# Tuning an antibody against a DtxR-type helix-turn-helix protein

The target is an HTH DtxR-type domain-containing protein from an Anaerolineae bacterium, possibly a single domain of it. Its site spans β-strands, loops and neighboring helices, mixing acidic and hydrophobic side chains.

Target sequence: MLSLTENQLNTLKTIHEIQQEAEIDVVEDTQLAERIGIPTNAIQGTLEALAEGGYVQLEKVDALSGTRYMVSLTEIGQTAL

Starting antibody Fv: VH: EVQLQQSGPELEKPGASVKISCKASGYTFTKAYMNWVKQSNGKSLEWIGNIHPKKGITSYNQKFKGRATLTVDKSSSTAYMQLKSLTSEDSAVYYCARTLRSNSAFDYWGQGTTLTVSS VL: DIQMTQSPASLSASVGETVTITCRASKNIFGELAWYQQKQGKSPQLLVYNAKKLEEGVPSRFSGSGSGTQFSLKINSLQPEDFGSYYCQHNNIFNRTFGGGTKLEIK

Predicted structure:
Amino acid sequence: MLSLTENQLNTLKTIHEIQQEAEIDVVEDTQLAERIGIPTNAIQGTLEALAEGGYVQLEKVDALSGTRYMVSLTEIGQTAL
Amino acid sequence: EVQLQQSGPELEKPGASVKISCKASGYTFTKAYMNWVKQSNGKSLEWIGNIHPKKGITSYNQKFKGRATLTVDKSSSTAYMQLKSLTSEDSAVYYCARTLRSNSAFDYWGQGTTLTVSS
Amino acid sequence: DIQMTQSPASLSASVGETVTITCRASKNIFGELAWYQQKQGKSPQLLVYNAKKLEEGVPSRFSGSGSGTQFSLKINSLQPEDFGSYYCQHNNIFNRTFGGGTKLEIK
């Protein structure tokens, strides 16, 4: 799990924390952004990079307020923690 | 031991609805996802969707959205799949299948329920 | 949606032979792949998960390999109980896609 940035690793940890706290597998980008304390559009680029590396599974959903990302940690992502 | 026991064969007319059950035993029902799979012509497999019994959260294959409804009864450890507006193309064997995590493989399957839709 | 192309569609082999079934994903799925065996008249059973890991109780003559877009299931020293159909599956929380299946028949 070389080359994960500090932001990427923190994002993976936060996904995992929300999953455990809420006993859910799918986390919304708005939940992550709120928990980390950054704008939602700031987390979306990080999620895309993580998905490209296989650390998360990602689905884009178009809403009136803009694109929303639904995310779930993969086995590769869990192993990176 | 984990067992998934499905309800018996169904014969329906086009336009009707059907509800198939899957009774789970041998594990904590609320700790695992229940998935539903369609097998057509004894060969083609398609994922219909899943439900997490604890919170009732569902996900559906787009092909079945609006026609399939997944529910559970926690007190009887039973999952249900309802399929409405039936056509002859819905004639198939339907399986329930368990996974411990939503992105993992299906480790236990029910015995299958045959649905026949004919005019 | 990701397409899973499984080959061959059917295969005949003798007891004791080694066979290989392949599965190709239309895009990179990393190791997010499972293999199932379905004997005639029965429900599918899990053989391999995460592309390479054998499910508990599965004989060691079965092995999974591959990553990315190309995956294989290998059966060494084929036994009479191994004939049936085999399916690959992409495991994605948002949608799951099966290969078209491989029917393995004993000569």
């Amino acid at each position: 799990m070389l080359s994960l940035t500090e932001n990427q690793l923190n994002t993976l940890k936060t996904i995992h924390e929300i999953q455990q706290e809420a006993e859910i597998d799918v986390v919304e980008d708005t939940q992550l952004a709120e928990r980390i304390g950054i704008p939602t559009n700031a987390i979306q680029g990080t999620l895309e990079a993580l998905a490209e590396g296989g650390y998360v599974q990602l689905e884009k959903v178009d809403a009136l307020s803009g694109t929303r990302y639904m995310v779930s940690l993969t086995e590769i992502g869990q192993t990176a923690l | 031991e984990v067992q998934l026991q499905q309800s018996g064969p169904e014969l329906e007319k086009p336009g009707a609805s059907v509800k198939i059950s899957c009774k789970a035993s041998g594990y904590t029902f609320t700790k695992a996802y229940m998935n539903w799979v369609k097998q057509s012509n004894g060969k083609s497999l398609e994922w219909i969707g899943n439900i997490h019994p604890k919170k009732g959260i569902t996900s559906y294959n787009q092909k079945f959205k609006g026609r399939a409804t997944l529910t559970v009864d926690k007190s009887s450890s039973t999952a249900y799949m309802q399929l409405k507006s039936l056509t002859s193309e819905d004639s198939a064997v339907y399986y329930c299948a368990r996974t411990l995590r939503s992105n993992s493989a299906f480790d236990y399957w029910g015995q299958g329920t045959t649905l026949t839709v004919s005019s | 949606d990701i397409q899973m192309t499984q080959s061959p569609a059917s295969l005949s082999a003798s007891v004791g032979e080694t066979v290989t079934i392949t599965c190709r994903a239309s895009k990179n799925i990393f190791g997010e792949l499972a293999w199932y065996q379905q004997k005639q008249g029965k429900s599918p059973q899990l053989l391999v998960y995460n592309a390479k890991k054998l499910e508990e109780g599965v004989p060691s003559r079965f092995s999974g390999s591959g990553s990315g877009t190309q995956f294989s299931l290998k059966i060494n020293s084929l036994q009479p109980e191994d004939f049936g159909s085999y399916y690959c599956q992409h495991n994605n929380i948002f949608n799951r896609t099966f290969g078209g299946g491989t029917k393995l028949e004993i000569k």

HC and LC denote the antibody's heavy and light chains, each numbered sequentially; residues without either label belong to the target. All structures and binding outcomes were computed, and none was tested experimentally.

## Trial 1: HC Y33F and LC N92D

HC Tyr33, in CDR-H1, lay against Asp25, and LC Asn92, in CDR-L3, against Gln57. Substituting Phe and Asp was predicted to impair binding severely, and no reliable complex emerged. Losing a hydroxyl or adding negative charge near an acidic surface could have been responsible.

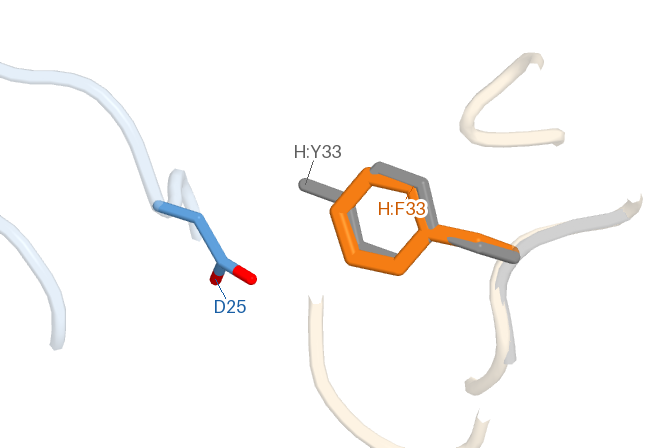
HC Y33F near Asp25, with the old side chain gray, the new one orange and the target blue. Throughout, dashed lines are the polar contacts of just the one model drawn; the text counts only contacts that most of the models share.

## Trial 2: LC N92T and LC F94E

LC Asn92 touched Gln57, while LC Phe94, also in CDR-L3, nestled among Val26, Gln57, Leu58, Glu59, Met70 and Val71. With Thr and Glu in their places, predicted affinity fell. The binding orientation became uncertain, plausibly because a carboxylate suits that largely hydrophobic patch poorly, though Thr may have contributed.

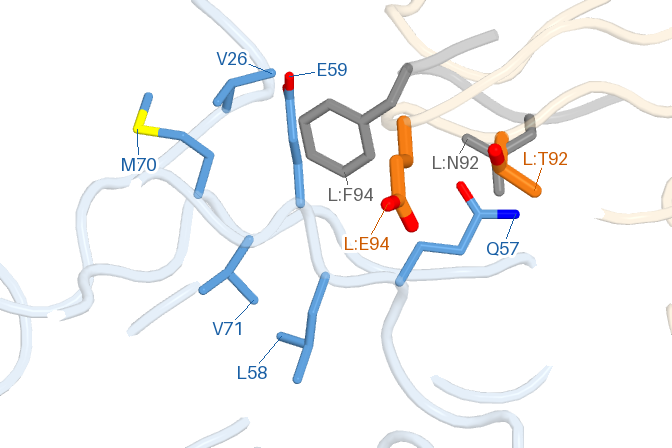
LC F94E and LC N92T near Val26, Gln57, Glu59 and Met70.

## Trial 3: HC S102D and LC F94L

HC Ser102, in CDR-H3, made a backbone hydrogen bond to Asp25, and LC Phe94 covered its patch. Changing them to Asp and Leu was expected to reduce affinity sharply. No dependable model resulted. The new Asp may have repelled Asp25, or Leu may have covered too little surface.

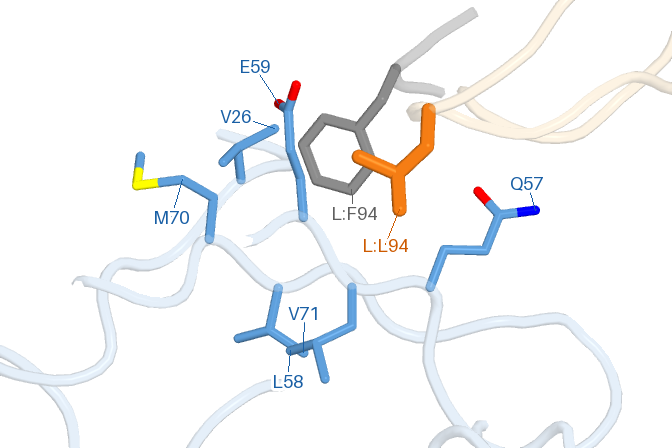
LC F94L near Val26, Leu58, Met70 and Val71.

## Trial 4: HC Y33H and HC K55E

HC Tyr33 rested on Asp25, and HC Lys55, in CDR-H2, only grazed Ile24. Introducing His and Glu was predicted to improve binding, and this variant became the current lead. Both new residues made essentially the old contacts, leaving the gain unexplained.

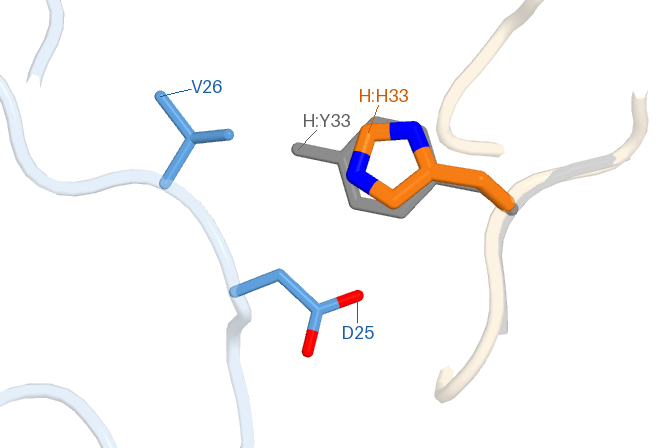
HC Y33H near Asp25 and Val26.

## Trial 5: LC F94R

LC Phe94 lay across Val26, Gln57, Leu58, Glu59 and Met70. Arg alone at this position was predicted to be very harmful, and the antibody could not be placed with confidence. Even with Glu59 nearby, a flexible, charged side chain apparently could not replace the flat, nonpolar ring.

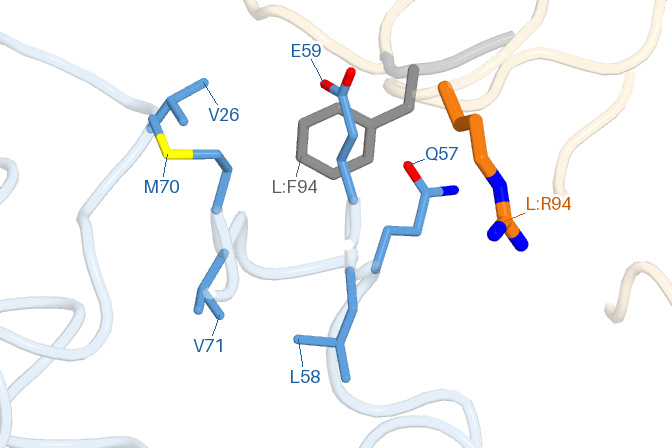
LC F94R near Val26, Glu59 and Met70.

## Trial 6: LC G31N

LC Gly31, in CDR-L1, had no consistent target contact. Predicted affinity rose with Asn, making this the current lead. The new residue hydrogen-bonded to Glu75, probably helping because an amide can donate to a carboxylate where glycine offers no side chain.

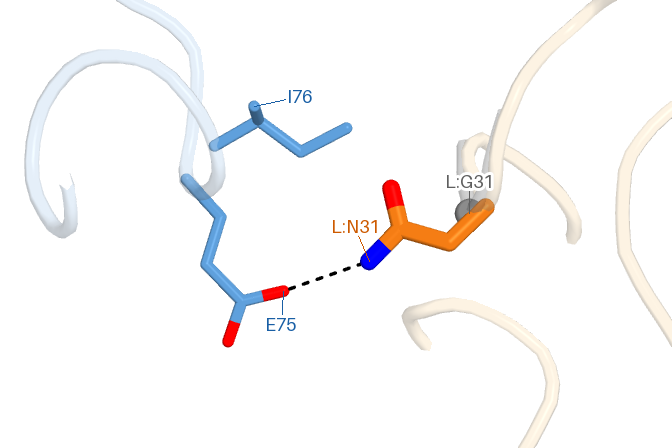
LC G31N near Glu75 and Ile76.

## Trial 7: HC S102P

In the current lead, HC Ser102 hydrogen-bonded to Ser72. Pro was predicted to be harmless but no better, and was not kept. It leaned on Asp25, while HC His52 gained a hydrogen bond to that residue, perhaps offsetting the lost bond.

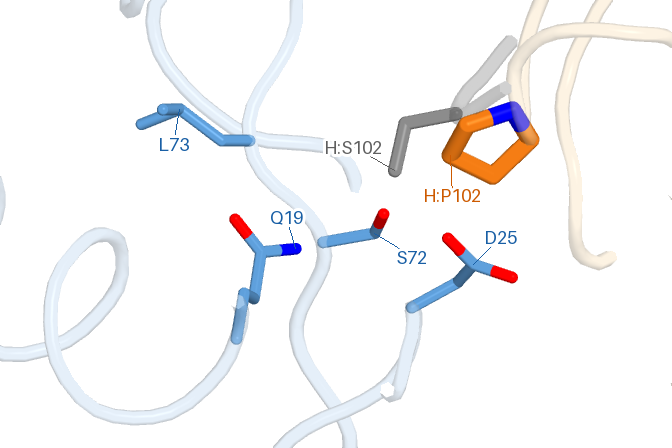
HC S102P near Asp25, Ser72 and Leu73.

## Trial 8: LC N31D and LC N92S

LC Asn31 hydrogen-bonded to Glu75, and LC Asn92 touched Gln57. Substituting Asp and Ser was predicted to diminish binding greatly, leaving no trustworthy arrangement. Asp likely turned a hydrogen bond into repulsion, although Ser's share is unknown.

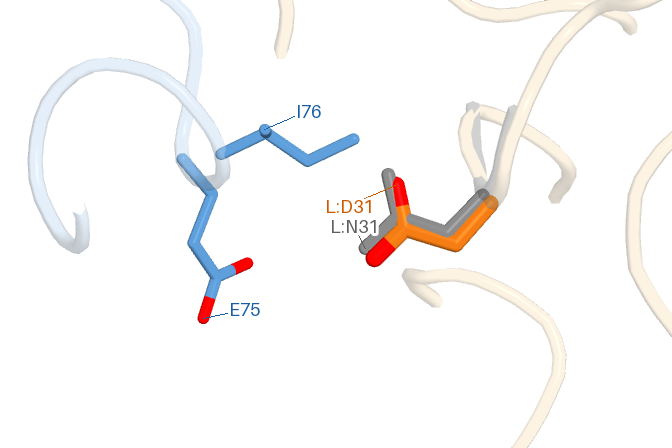
LC N31D near Glu75 and Ile76.

## Trial 9: LC N31D and LC N91Y

Here the change to Glu75's partner, LC Asn31, accompanied Tyr in place of LC Asn91, whose backbone bonded to Gln57. Predicted affinity fell steeply, with no convincing complex. Two such results with Asp suggest a charge clash, but it was never tested alone, and bulky Tyr could have distorted CDR-L3.

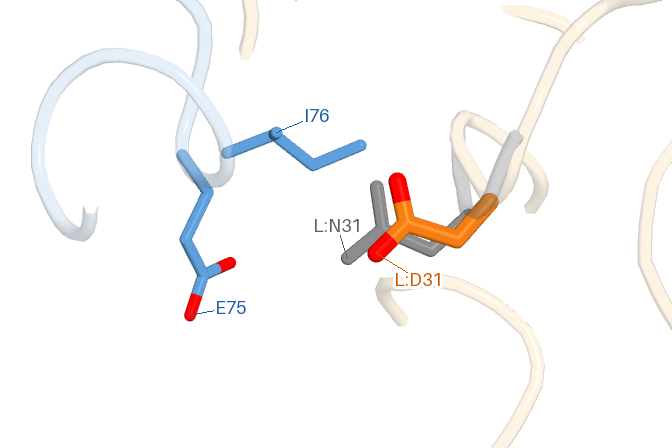
LC N31D beside Glu75 and Ile76.

## Trial 10: HC H33A

HC His33 now both touched and hydrogen-bonded to Asp25. Trimming it to Ala was expected to enhance affinity, and the variant became the current lead. Ala hardly reached Asp25, but HC His52 hydrogen-bonded to it and settled against Asp25 and Val26. Removing the ring probably made room for this neighbor, outweighing the loss of HC Ser102's bond to Ser72.

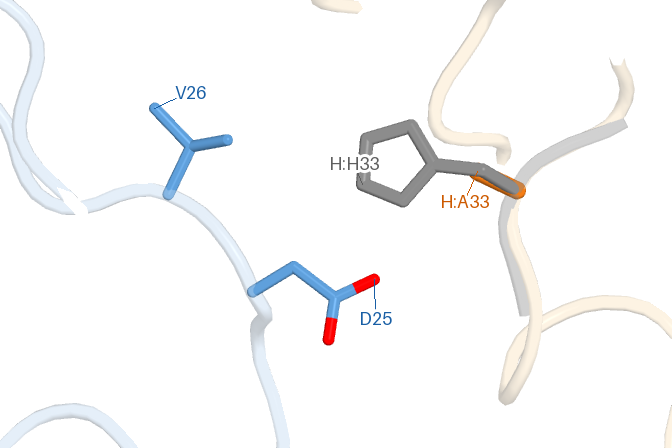
HC H33A near Asp25 and Val26.

## Trial 11: LC N92Q

LC Asn92 sat against Gln57. Lengthening it to Gln was predicted to impair binding. That contact survived, but packing was lost between HC Arg101 and Glu23, LC Glu32 and Gln57, and LC Asn50 and Glu75. The extra methylene may have nudged the whole interface.

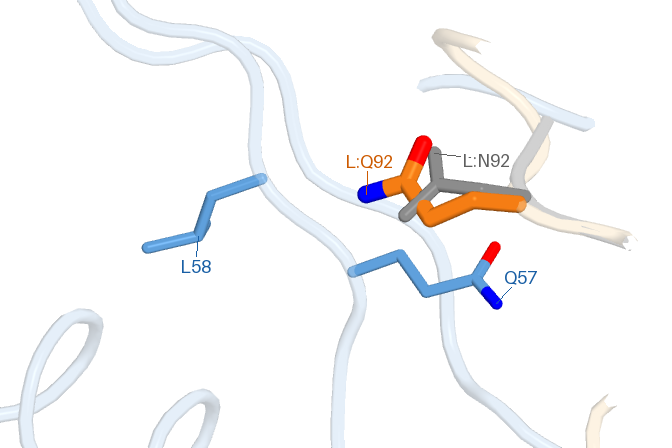
LC N92Q near Gln57 and Leu58.

## Trial 12: HC D107A and LC N50H

HC Asp107, in CDR-H3, had no stable target contact; LC Asn50, in CDR-L2, touched and hydrogen-bonded to Glu75. Ala and His together were predicted to boost binding and entered the current lead.

LC His50 still touched Glu75, without the hydrogen bond, and HC Ala107 remained out of contact. HC Lys31 gained a salt bridge to Glu23 as HC Arg101 left it, and LC Asn31 reached Ile76. Shedding negative charge may have suited this acidic site, but neither substitution can be credited alone.

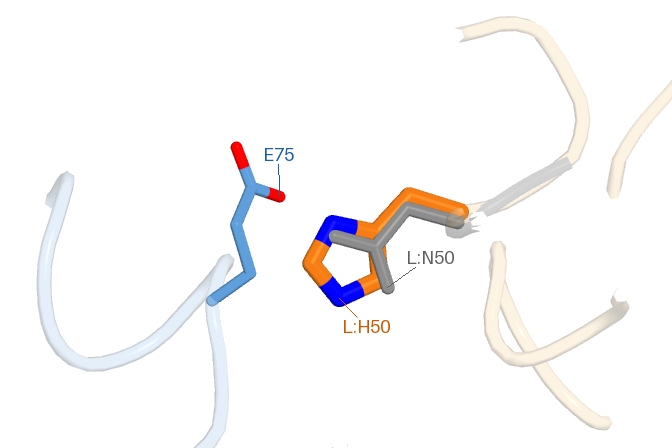
LC N50H near Glu75.

## Trial 13: HC I57F and HC S104T

HC Ile57, in CDR-H2, rested on Val26, while HC Ser104, in CDR-H3, made no lasting contact. Phe and Thr left predicted affinity about level and were not retained. Phe additionally reached Met70, Thr stayed clear, and HC Lys54 packed against Glu23. The extra contact evidently brought no net benefit.

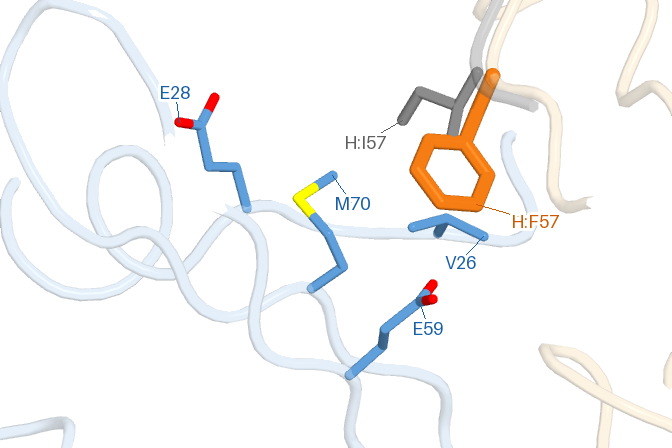
HC I57F near Val26 and Met70.

## Trial 14: LC E32Q

LC Glu32, in CDR-L1, touched and hydrogen-bonded to Gln57. Gln was expected to leave affinity essentially unchanged, so the current lead stood. The hydrogen bond persisted without the packing, suggesting that it did not require a charge.

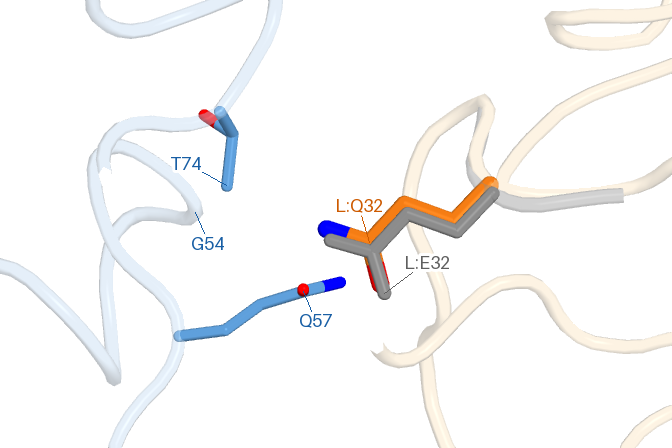
LC E32Q near Gly54, Gln57 and Thr74.

## Trial 15: HC E55Y and LC F94Y

HC Glu55 touched Ile24 and hydrogen-bonded to the backbone of Asp25 and Val26, despite Asp25's like charge. LC Phe94 occupied its usual patch. Tyr at both positions was predicted to be very harmful.

HC Tyr55 spread across Ile24, Val26, Glu28 and Met70, keeping the bond to Val26, but LC Tyr94 retained only Glu59. HC Lys31 and HC Ala33 gained contacts, while HC His52, Lys54 and Ile57 lost some. Either the added hydroxyl in the patch or the bulk at HC position 55 may have shifted the antibody.

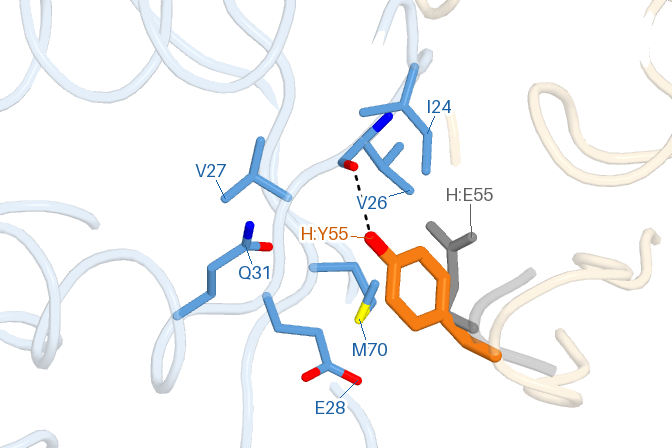
HC E55Y near Ile24, Val26, Glu28 and Met70.

## What the predictions favor

The best design came from trial 12. It carried HC Y33A, K55E and D107A with LC G31N and N50H, and was predicted to bind far better than the start, through a confidently modelled interface.

Final sequence: VH: EVQLQQSGPELEKPGASVKISCKASGYTFTKAAMNWVKQSNGKSLEWIGNIHPKEGITSYNQKFKGRATLTVDKSSSTAYMQLKSLTSEDSAVYYCARTLRSNSAFAYWGQGTTLTVSS VL: DIQMTQSPASLSASVGETVTITCRASKNIFNELAWYQQKQGKSPQLLVYHAKKLEEGVPSRFSGSGSGTQFSLKINSLQPEDFGSYYCQHNNIFNRTFGGGTKLEIK

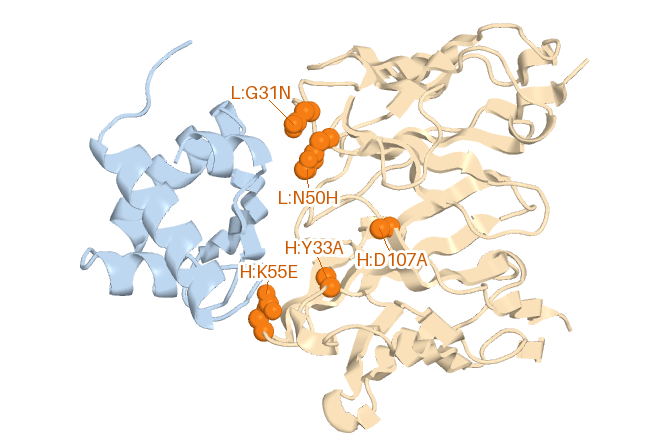
The final complex, with the target pale blue, the antibody pale orange and substituted side chains as orange spheres.

The predictions favor Phe at LC position 94, covering the patch around Val26, Leu58, Met70 and Val71. Beside it, Gln57 takes backbone hydrogen bonds from LC Asn91 and Ile93, and a bond from Glu or Gln at LC position 32. Asn is preferred at LC position 92.

The acidic flanks favor donors and positive charges: LC Asn31 and Lys53 at Glu75, HC Lys31 and Lys54 at Glu23, and HC His52 at Asp25, apparently helped by a small residue at HC position 33. HC Glu55 is tolerated there, bonding to the target's backbone, while HC Asn103 holds Ser72 and Leu73.

The models argue against charge at LC position 94, lengthening LC Asn92 and, more tentatively, any other replacement of LC Phe94 or placing Asp opposite the target's carboxylates.